# Binding the helix and strand edge of a Bacillus phage ABA sandwich domain

The site on this target, a phage ABA sandwich domain-containing protein from Bacillus, poses a mixed chemical problem. A β-strand offers backbone groups that need hydrogen-bond partners, a neighbouring helix offers isoleucines that favor burial, and charged side chains lie among both. All structures and changes in binding described here come from computation, not measurement.

Target sequence: MGFDWIKITNAEKDQLIAHKILLFDCFNTEEGSQWYQSHYNMGHWHYSSDIKSAIDLINRLSSKNIITEIKVIKTNSFLCRMFHKTLNKKTNFHESHSLPMAICVATLTYFETEITNKKRA

Starting binder, a 94-residue miniprotein: NEEIELPLDGRKSLDTFLDLLEFFFENYEPDEDSPSPSEGDDLTMKIDGGKATFTVSKEVIKEAKKESGEDIDDPTALLVRVFELFHRRFRRRQ

The predicted pose of the binder on its target:
Amino acid sequence: MGFDWIKITNAEKDQLIAHKILLFDCFNTEEGSQWYQSHYNMGHWHYSSDIKSAIDLINRLSSKNIITEIKVIKTNSFLCRMFHKTLNKKTNFHESHSLPMAICVATLTYFETEITNKKRA
Amino acid sequence: NEEIELPLDGRKSLDTFLDLLEFFFENYEPDEDSPSPSEGDDLTMKIDGGKATFTVSKEVIKEAKKESGEDIDDPTALLVRVFELFHRRFRRRQ
Repeated sequence: MGFDWIKITNAEKDQLIAHKILLFDCFNTEEGSQWYQSHYNMGHWHYSSDIKSAIDLINRLSSKNIITEIKVIKTNSFLCRMFHKTLNKKTNFHESHSLPMAICVATLTYFETEITNKKRA
Repeated sequence: NEEIELPLDGRKSLDTFLDLLEFFFENYEPDEDSPSPSEGDDLTMKIDGGKATFTVSKEVIKEAKKESGEDIDDPTALLVRVFELFHRRFRRRQ
């Protein structure tokens, strides 16, 4: 399994997806920060808890040729993995009691190297 | 296992289908005394921008058709009955 996503909070997972994967600008949403109009609608992300947000994530990944595979095997047991249409890159299945969370963890795992490594020029 | 393909013409169809999945599987209270479906009762979905492919065991398909009492030819109607079957199995009480 590589990196242990259980060690970070749901809000941290959501922010990693927005900031490091979808490349949204992530400004402080509260008083004391300068707000730019293009960013004030990005104050709350709920990829790990809201199915409609998770669907938006899937759609954005699909435009990057990343296919989402979901398996439902038992009550409250959702498996999710992601793989690229043409490249040899795929994750193992990740299980969660929540479909949005399974999608979120699979996404984080697919981009694990990009998230956990320092960026290079 | 059998594959059921639904062409998803746009994001509205995909959104609707994932909402249905969430409704059936996240809002269900587990029946702790009833055995869960065994291996082979899996529902798998692949989403590739424009279609969803569902893989379901032959046994689940047969049971869904039997419980409806009719032949079901429409793939969407069949999937709804499959989801209802999973929902009933998970709602079974002691």

The binder pairs its second strand with the target's strand around Thr68 to Val72 and lays its first helix against the target's Ile51 and Ile55. Each mutant is compared with the running best, initially this starting design. Mutations always refer to binder residues.

## The paired strand and its flanks

Tyr28Phe/Met45Gly/Lys46Glu alters a loop tyrosine touching the target's Thr75 and two strand residues: Met45, which lies against and backbone-pairs with the target's Ile70, and Lys46, which meets its Glu69. Built from the running best, this mutant is predicted to be the weaker binder. It has no reliable bound arrangement. Glycine may loosen the strand, and glutamate may repel Glu69, but the effects cannot be separated.

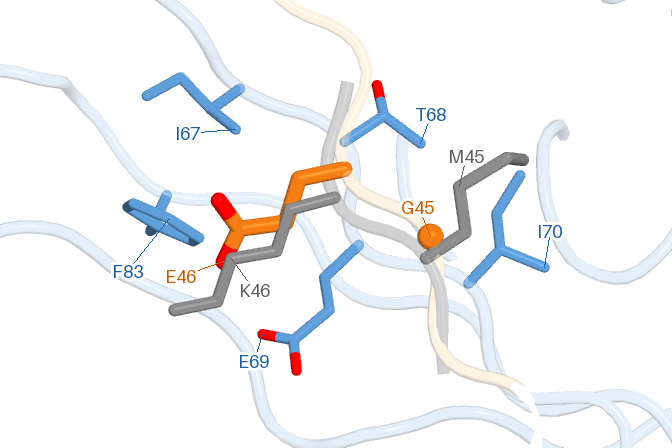
Lys46Glu and Met45Gly near target residues Ile67 to Ile70 and Phe83, with old side chains in gray, new ones in orange and the target's residues in blue. Dashes in these pictures mark polar contacts in a single prediction; some don't hold up in repeat predictions, and the text doesn't count them.

Phe25Ile/Lys46Asp/Phe90Glu replaces the same lysine and two rings. Phe25, in the first helix, rests on the target's Val72 and Phe78, and Phe90, in the third, on its Lys74 and Thr75. Swap these in and the binder ends up far weaker in the prediction. Its placement is again uncertain. Lost aromatic surface and an acid facing Glu69 are both plausible causes.

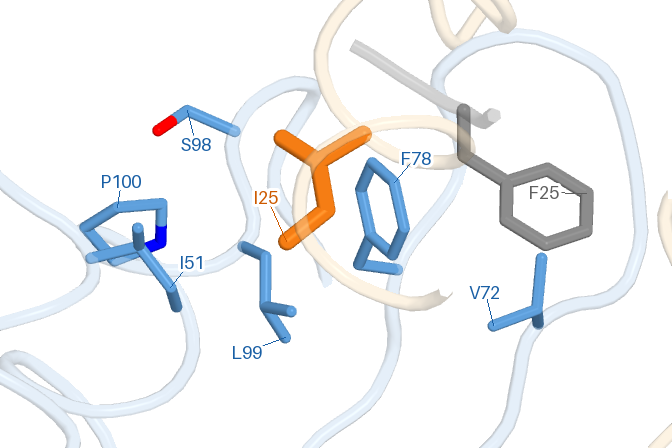
Phe25Ile, with the mutant laid onto the earlier design's pose, near the target's Ile51, Val72, Phe78 and Leu99.

## The first helix

Arg11Lys/Glu26Lys changes Arg11, which has no lasting contact with the target, and Glu26, which grazes its Asn76. In silico, affinity is on par with the running best. Neither lysine engages the target, which probably explains why even a charge reversal passes unnoticed.

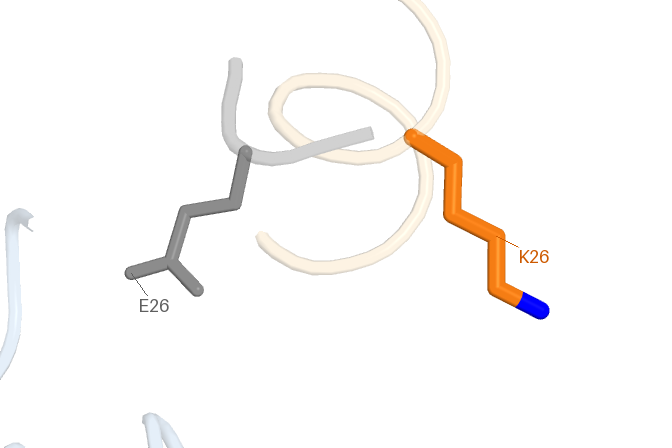
Glu26Lys, with the old binder laid onto the new pose and no target residue close enough to draw.

Glu22Tyr replaces a side chain lying against the target's Ile51. Toward the target, the mutant is predicted to be neither stronger nor weaker. The ring keeps Ile51 and also reaches the target's Pro100, but that extra surface appears to add little.

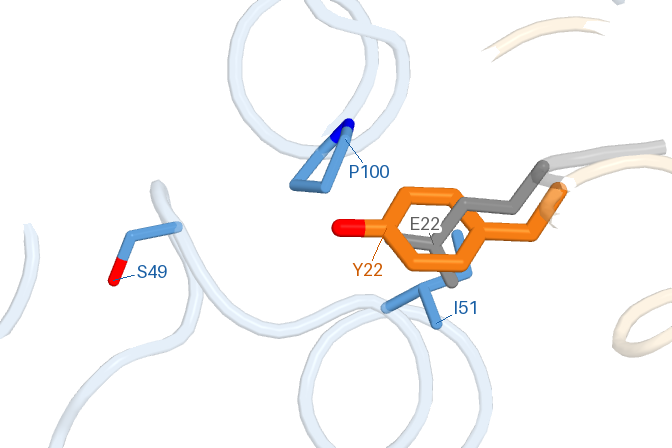
Glu22Tyr beside the target's Ser49, Ile51 and Pro100.

Leu18Arg/Glu22Asp/Ser36Thr alters the binder's contacts with Ile55 (from Leu18) and Ile51 (from Glu22), along with a loop serine that brushes the target's Lys74. With these swaps, the modelled binder holds on much like the running best. Arg18 and Asp22 keep those contacts and both reach the target's Lys52, while Thr36 stays clear. Elsewhere, the binder's Phe90 gains the target's Val72 and Ile73, but its Gly49 loses a hydrogen bond to the target's Ser62. Gains and losses may cancel.

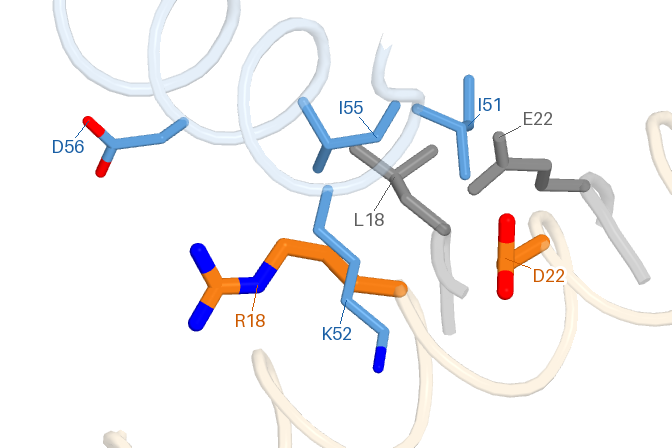
Leu18Arg and Glu22Asp, with the old binder laid onto the new pose, near the target's Ile51, Lys52, Ile55 and Asp56.

## The strand and the third helix

Lys46Ile/Asp73Ser/His87Leu changes the lysine against the target's Glu69, plus a loop residue and a third-helix residue that lie off the interface. In silico, affinity improves, and this mutant becomes the running best. Ile46 still meets Glu69, while Ser73 and Leu87 remain out of contact. The binder's Leu18, Tyr28 and Pro30 newly touch the target's Lys52, Phe78 and Asn76, respectively. A β-branched isoleucine may steady the strand, though the other two mutations could act through the binder's fold.

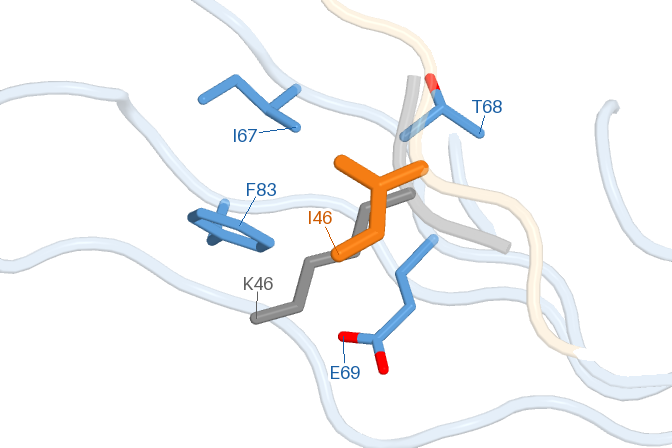
Lys46Ile beside the target's Ile67, Thr68, Glu69 and Phe83.

Ile47Ala/Asp48Ile/Phe90Tyr acts mainly on the end of the strand. Ile47 sits against the target's Ile58 and backbone-pairs with its Thr68, Asp48 touches its Ile67 and forms a salt bridge with its Lys85, and Phe90 meets its Lys74. The mutant is predicted to be a much weaker binder than the running best. No dependable complex emerges. Alanine is probably too short to reach Ile58 and isoleucine cannot form the salt bridge, although the tyrosine may also contribute.

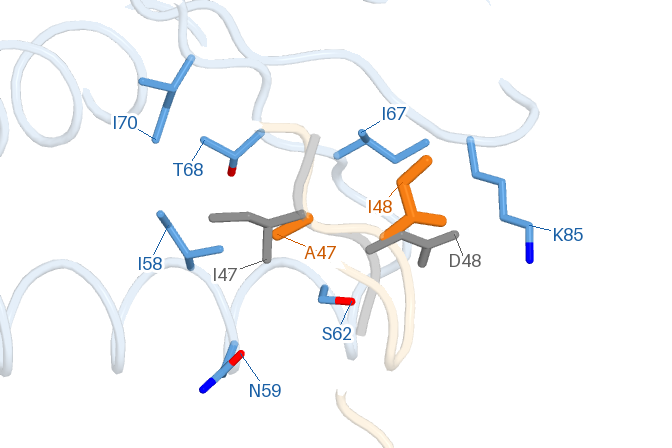
Ile47Ala and Asp48Ile among target residues including Ile58, Ile67, Thr68 and Lys85.

Leu18Phe/Met45Phe/Phe90Gln changes the residues that meet the target's Lys52 and Ile55 (Leu18), Ile70 (Met45) and Lys74 (Phe90). Swap these in and the binder is expected to end up weaker. Both new rings keep their predecessors' partners, and the backbone pairing at position 45 survives, but Gln90 lets go of the target. That loss could be responsible, as could a poorer fit of the rigid rings.

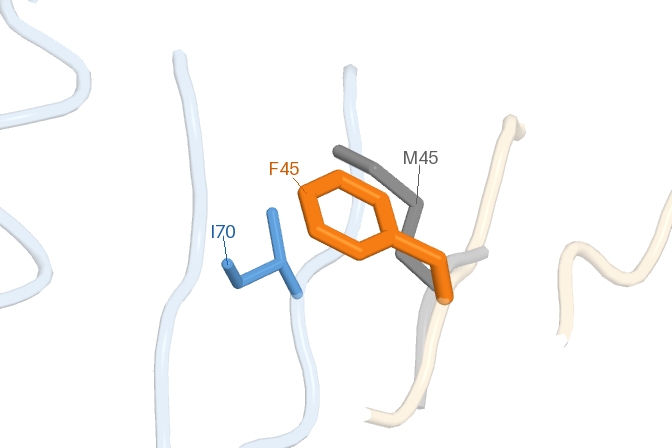
Met45Phe beside the target's Ile70.

## The helical face around the target's Ile55

Leu18Arg/Leu21Met replaces Leu18, against the target's Lys52 and Ile55, and Leu21, against its Ile51 and Ile55. Computed affinity rises, making this the running best. Arg18 keeps both partners and forms a salt bridge with the target's Asp56, while Met21 retains Ile55. The binder's Asp19 also pairs with Lys52, and its Asp42 meets the target's Ile73.

Arginine plausibly suits this spot because its aliphatic stem can cover Ile55 while its charged tip reaches the acid. However, the earlier Leu18Arg mutant showed neither that bridge nor a predicted gain, so Met21 or the surrounding sequence may matter too.

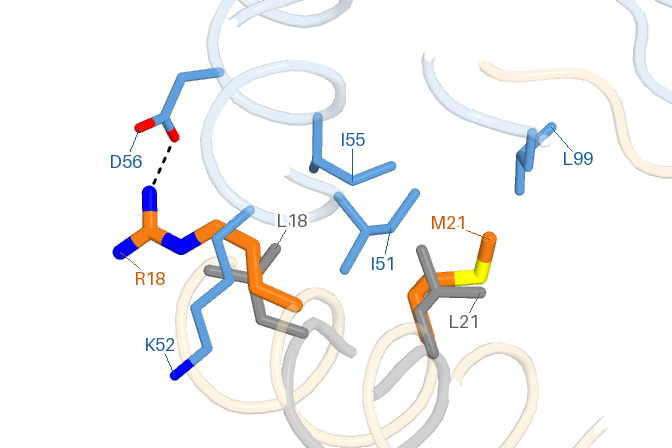
Leu18Arg and Leu21Met near the target's Ile51, Lys52, Ile55, Asp56 and Leu99.

Leu14Phe enlarges a residue that only skims the target's Ile55, Asp56 and Asn59. Toward the target, this mutant is the stronger predicted binder, and it becomes the running best. Phe14 settles against Ile55 and Asn59. As the only mutation, it earns the credit, probably because the ring covers surface that leucine could hardly reach.

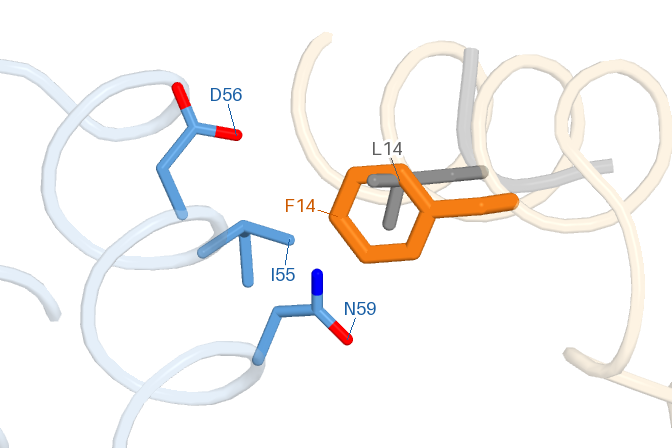
Leu14Phe beside the target's Ile55, Asp56 and Asn59.

## The rim, the long loop and the start of the strand

Glu22Asp/Glu32Pro/Leu43Ile touches three regions. Glu22 now lies against the target's Ile51 and forms a salt bridge with its Lys52, Glu32 grazes its Thr75 and Asn76, and Leu43 meets its Val72 through both backbone and side chain. After the swaps, predicted binding matches the running best. Asp22 keeps only a contact with Lys52, Pro32 skims Asn76, and Ile43 retains just the backbone bond. The binder's Tyr28 leaves Val72 and Phe78 as its Phe86 arrives at Val72, which may compensate.

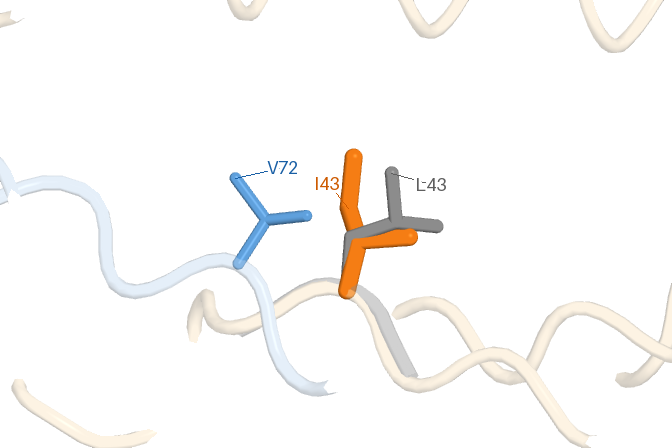
Leu43Ile beside the target's Val72.

Glu22Gln/Ser38Asp/Ile46Val neutralizes the partner of the target's Lys52, changes a loop serine brushing its Lys74, and shortens the residue against its Glu69. In silico, affinity stays level with the running best. Gln22 hydrogen-bonds to Lys52 and keeps Ile51, Asp38 makes no lasting contact, and Val46 still meets Glu69. The binder's Arg18 sits near the like charge of Lys52. The salt bridge from position 22 seems dispensable, and valine preserves β-branching at 46.

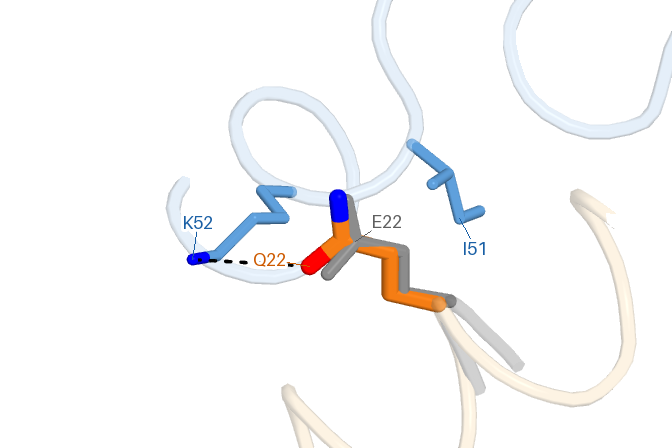
Glu22Gln beside the target's Ile51 and Lys52.

Pro35Ala replaces a loop proline in glancing contact with the target's Thr75. The mutant is predicted to bind neither more nor less tightly. Alanine drops the contact, which was probably worth little.

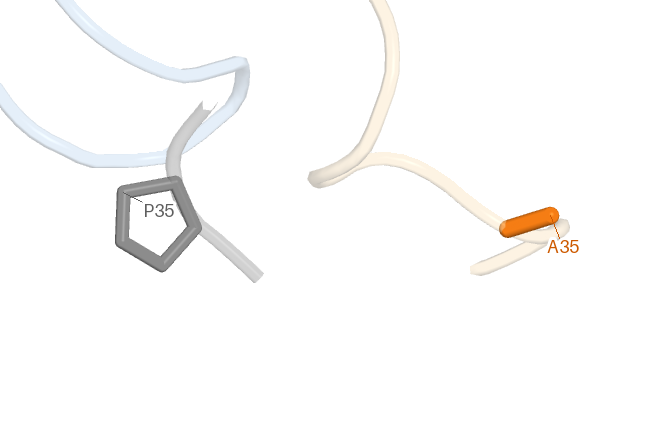
Pro35Ala, with the old binder laid onto the new pose and no target residue within drawing range.

Asp42Arg/Leu43Ile/Lys62Glu alters Asp42, against the target's Ile73, Leu43, paired with its Val72, and a second-helix lysine away from the interface. Swap these in and modelled binding is essentially unchanged. Arg42 touches Ile73 and hydrogen-bonds to its backbone, and the binder's Ile47 gains contact with the target's Thr68. Ile43 again keeps only the backbone bond, possibly offsetting those gains, and Glu62 stays clear.

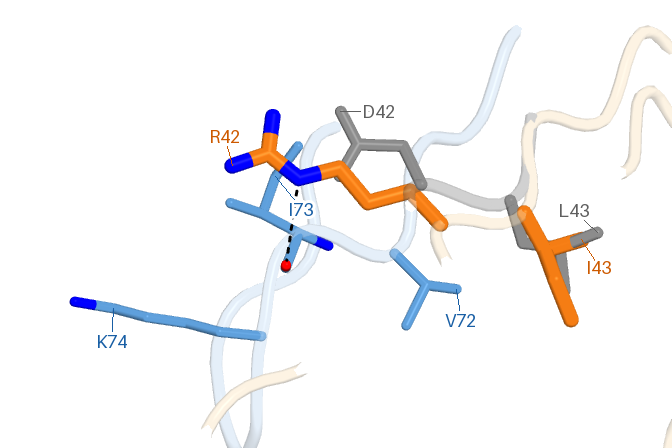
Leu43Ile and Asp42Arg beside the target's Val72, Ile73 and Lys74.

Pro30Thr replaces the loop residue resting on the target's Asn76. Computed affinity is on par with the running best. Threonine makes no lasting contact, suggesting that this touch contributes little.

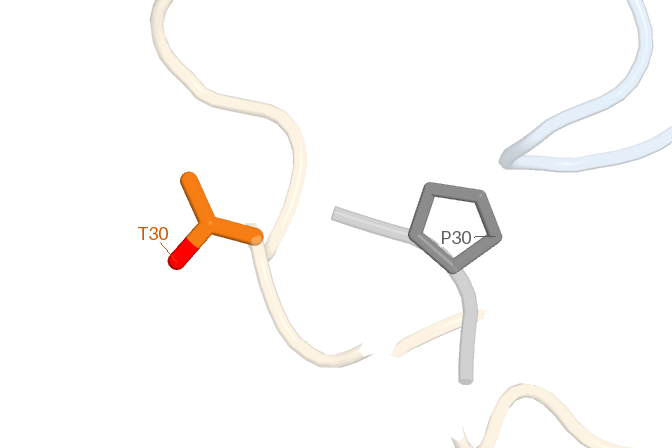
Pro30Thr, with the old binder laid onto the new pose and no target residue near enough to show.

Pro30Leu/Glu32Ser changes the same proline and the glutamate that grazes the target's Thr75 and Asn76. Toward the target, the mutant is expected to be neither stronger nor weaker. Leu30 touches Asn76 and hydrogen-bonds to it through the backbone, while Ser32 disengages. The binder's Glu22 loses its bridge to the target's Lys52, Arg18 sits close to that lysine, and Tyr28 slips off the target's Val72 and Phe78. These shifts may cancel any gain from the new bond.

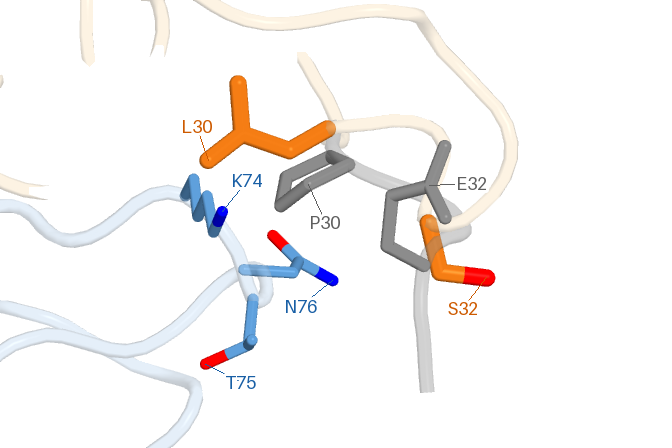
Pro30Leu and Glu32Ser near the target's Lys74, Thr75 and Asn76.

Asp42Leu/Phe86Tyr replaces the aspartate against the target's Ile73 and a third-helix ring with no lasting target contact. With these swaps, the binder ends up stronger in the prediction and becomes the running best. Leu42 backbone-pairs with the target's Val72 and lies against Val72 and Lys74, and the binder's Asp41 gains a salt bridge with the target's Lys71. Leucine favors strands more than aspartate does and may extend the pairing. Tyr86 stays off the target, but an indirect contribution is possible.

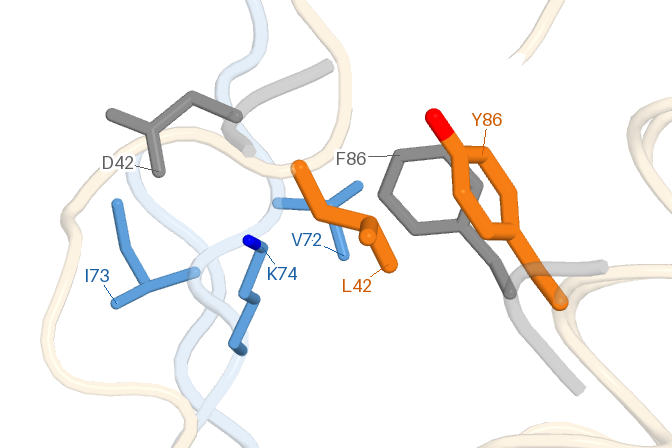
Asp42Leu and Phe86Tyr, shown with the target's Val72, Ile73 and Lys74.

## The best design

The Asp42Leu/Phe86Tyr mutant is the best overall, with a confidently modelled interface and far better predicted binding than the start. It carries Leu14Phe/Leu18Arg/Leu21Met/Asp42Leu/Lys46Ile/Asp73Ser/Phe86Tyr/His87Leu.

Final sequence: NEEIELPLDGRKSFDTFRDLMEFFFENYEPDEDSPSPSEGDLLTMIIDGGKATFTVSKEVIKEAKKESGEDISDPTALLVRVFELYLRRFRRRQ

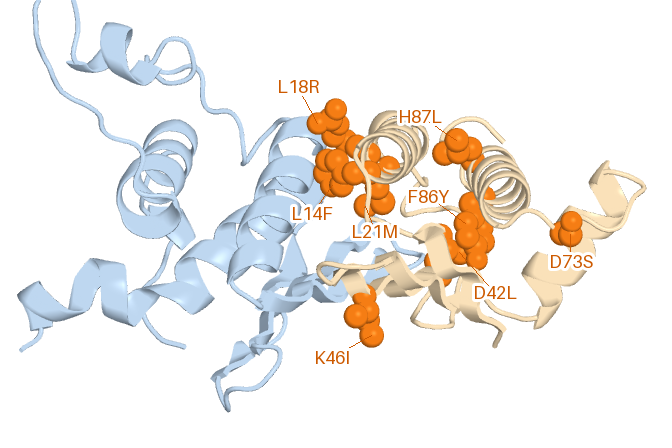
The whole final complex, with the target in pale blue, the binder in pale orange and side chains that differ from the start as orange spheres.

## What this target wants

Along the strand, the predictions favor backbone pairing from binder positions 42, 43, 45 and 47 to the target's Val72, Ile70 and Thr68. The preferred side chains are nonpolar: leucine at 42, methionine at 45, isoleucine or valine at 46, and isoleucine at 47 to reach the target's Ile58.

On the first helix, they favor covering the target's Ile55 with Phe14, Phe17, Met21 and the stem of Arg18, whose tip pairs with the target's Asp56. The binder's Phe25 and Tyr28 cover the target's Val72 and Phe78. Position 22 tolerates varied side chains, and the loop changes tried from 30 to 38 make little predicted difference.

The predictions argue against an acid at 46 facing the target's Glu69, small residues at 45 or 47, and giving up Phe25, Asp48 or Phe90. Each warning comes from a combined mutant, so it marks a risk rather than an isolated cause.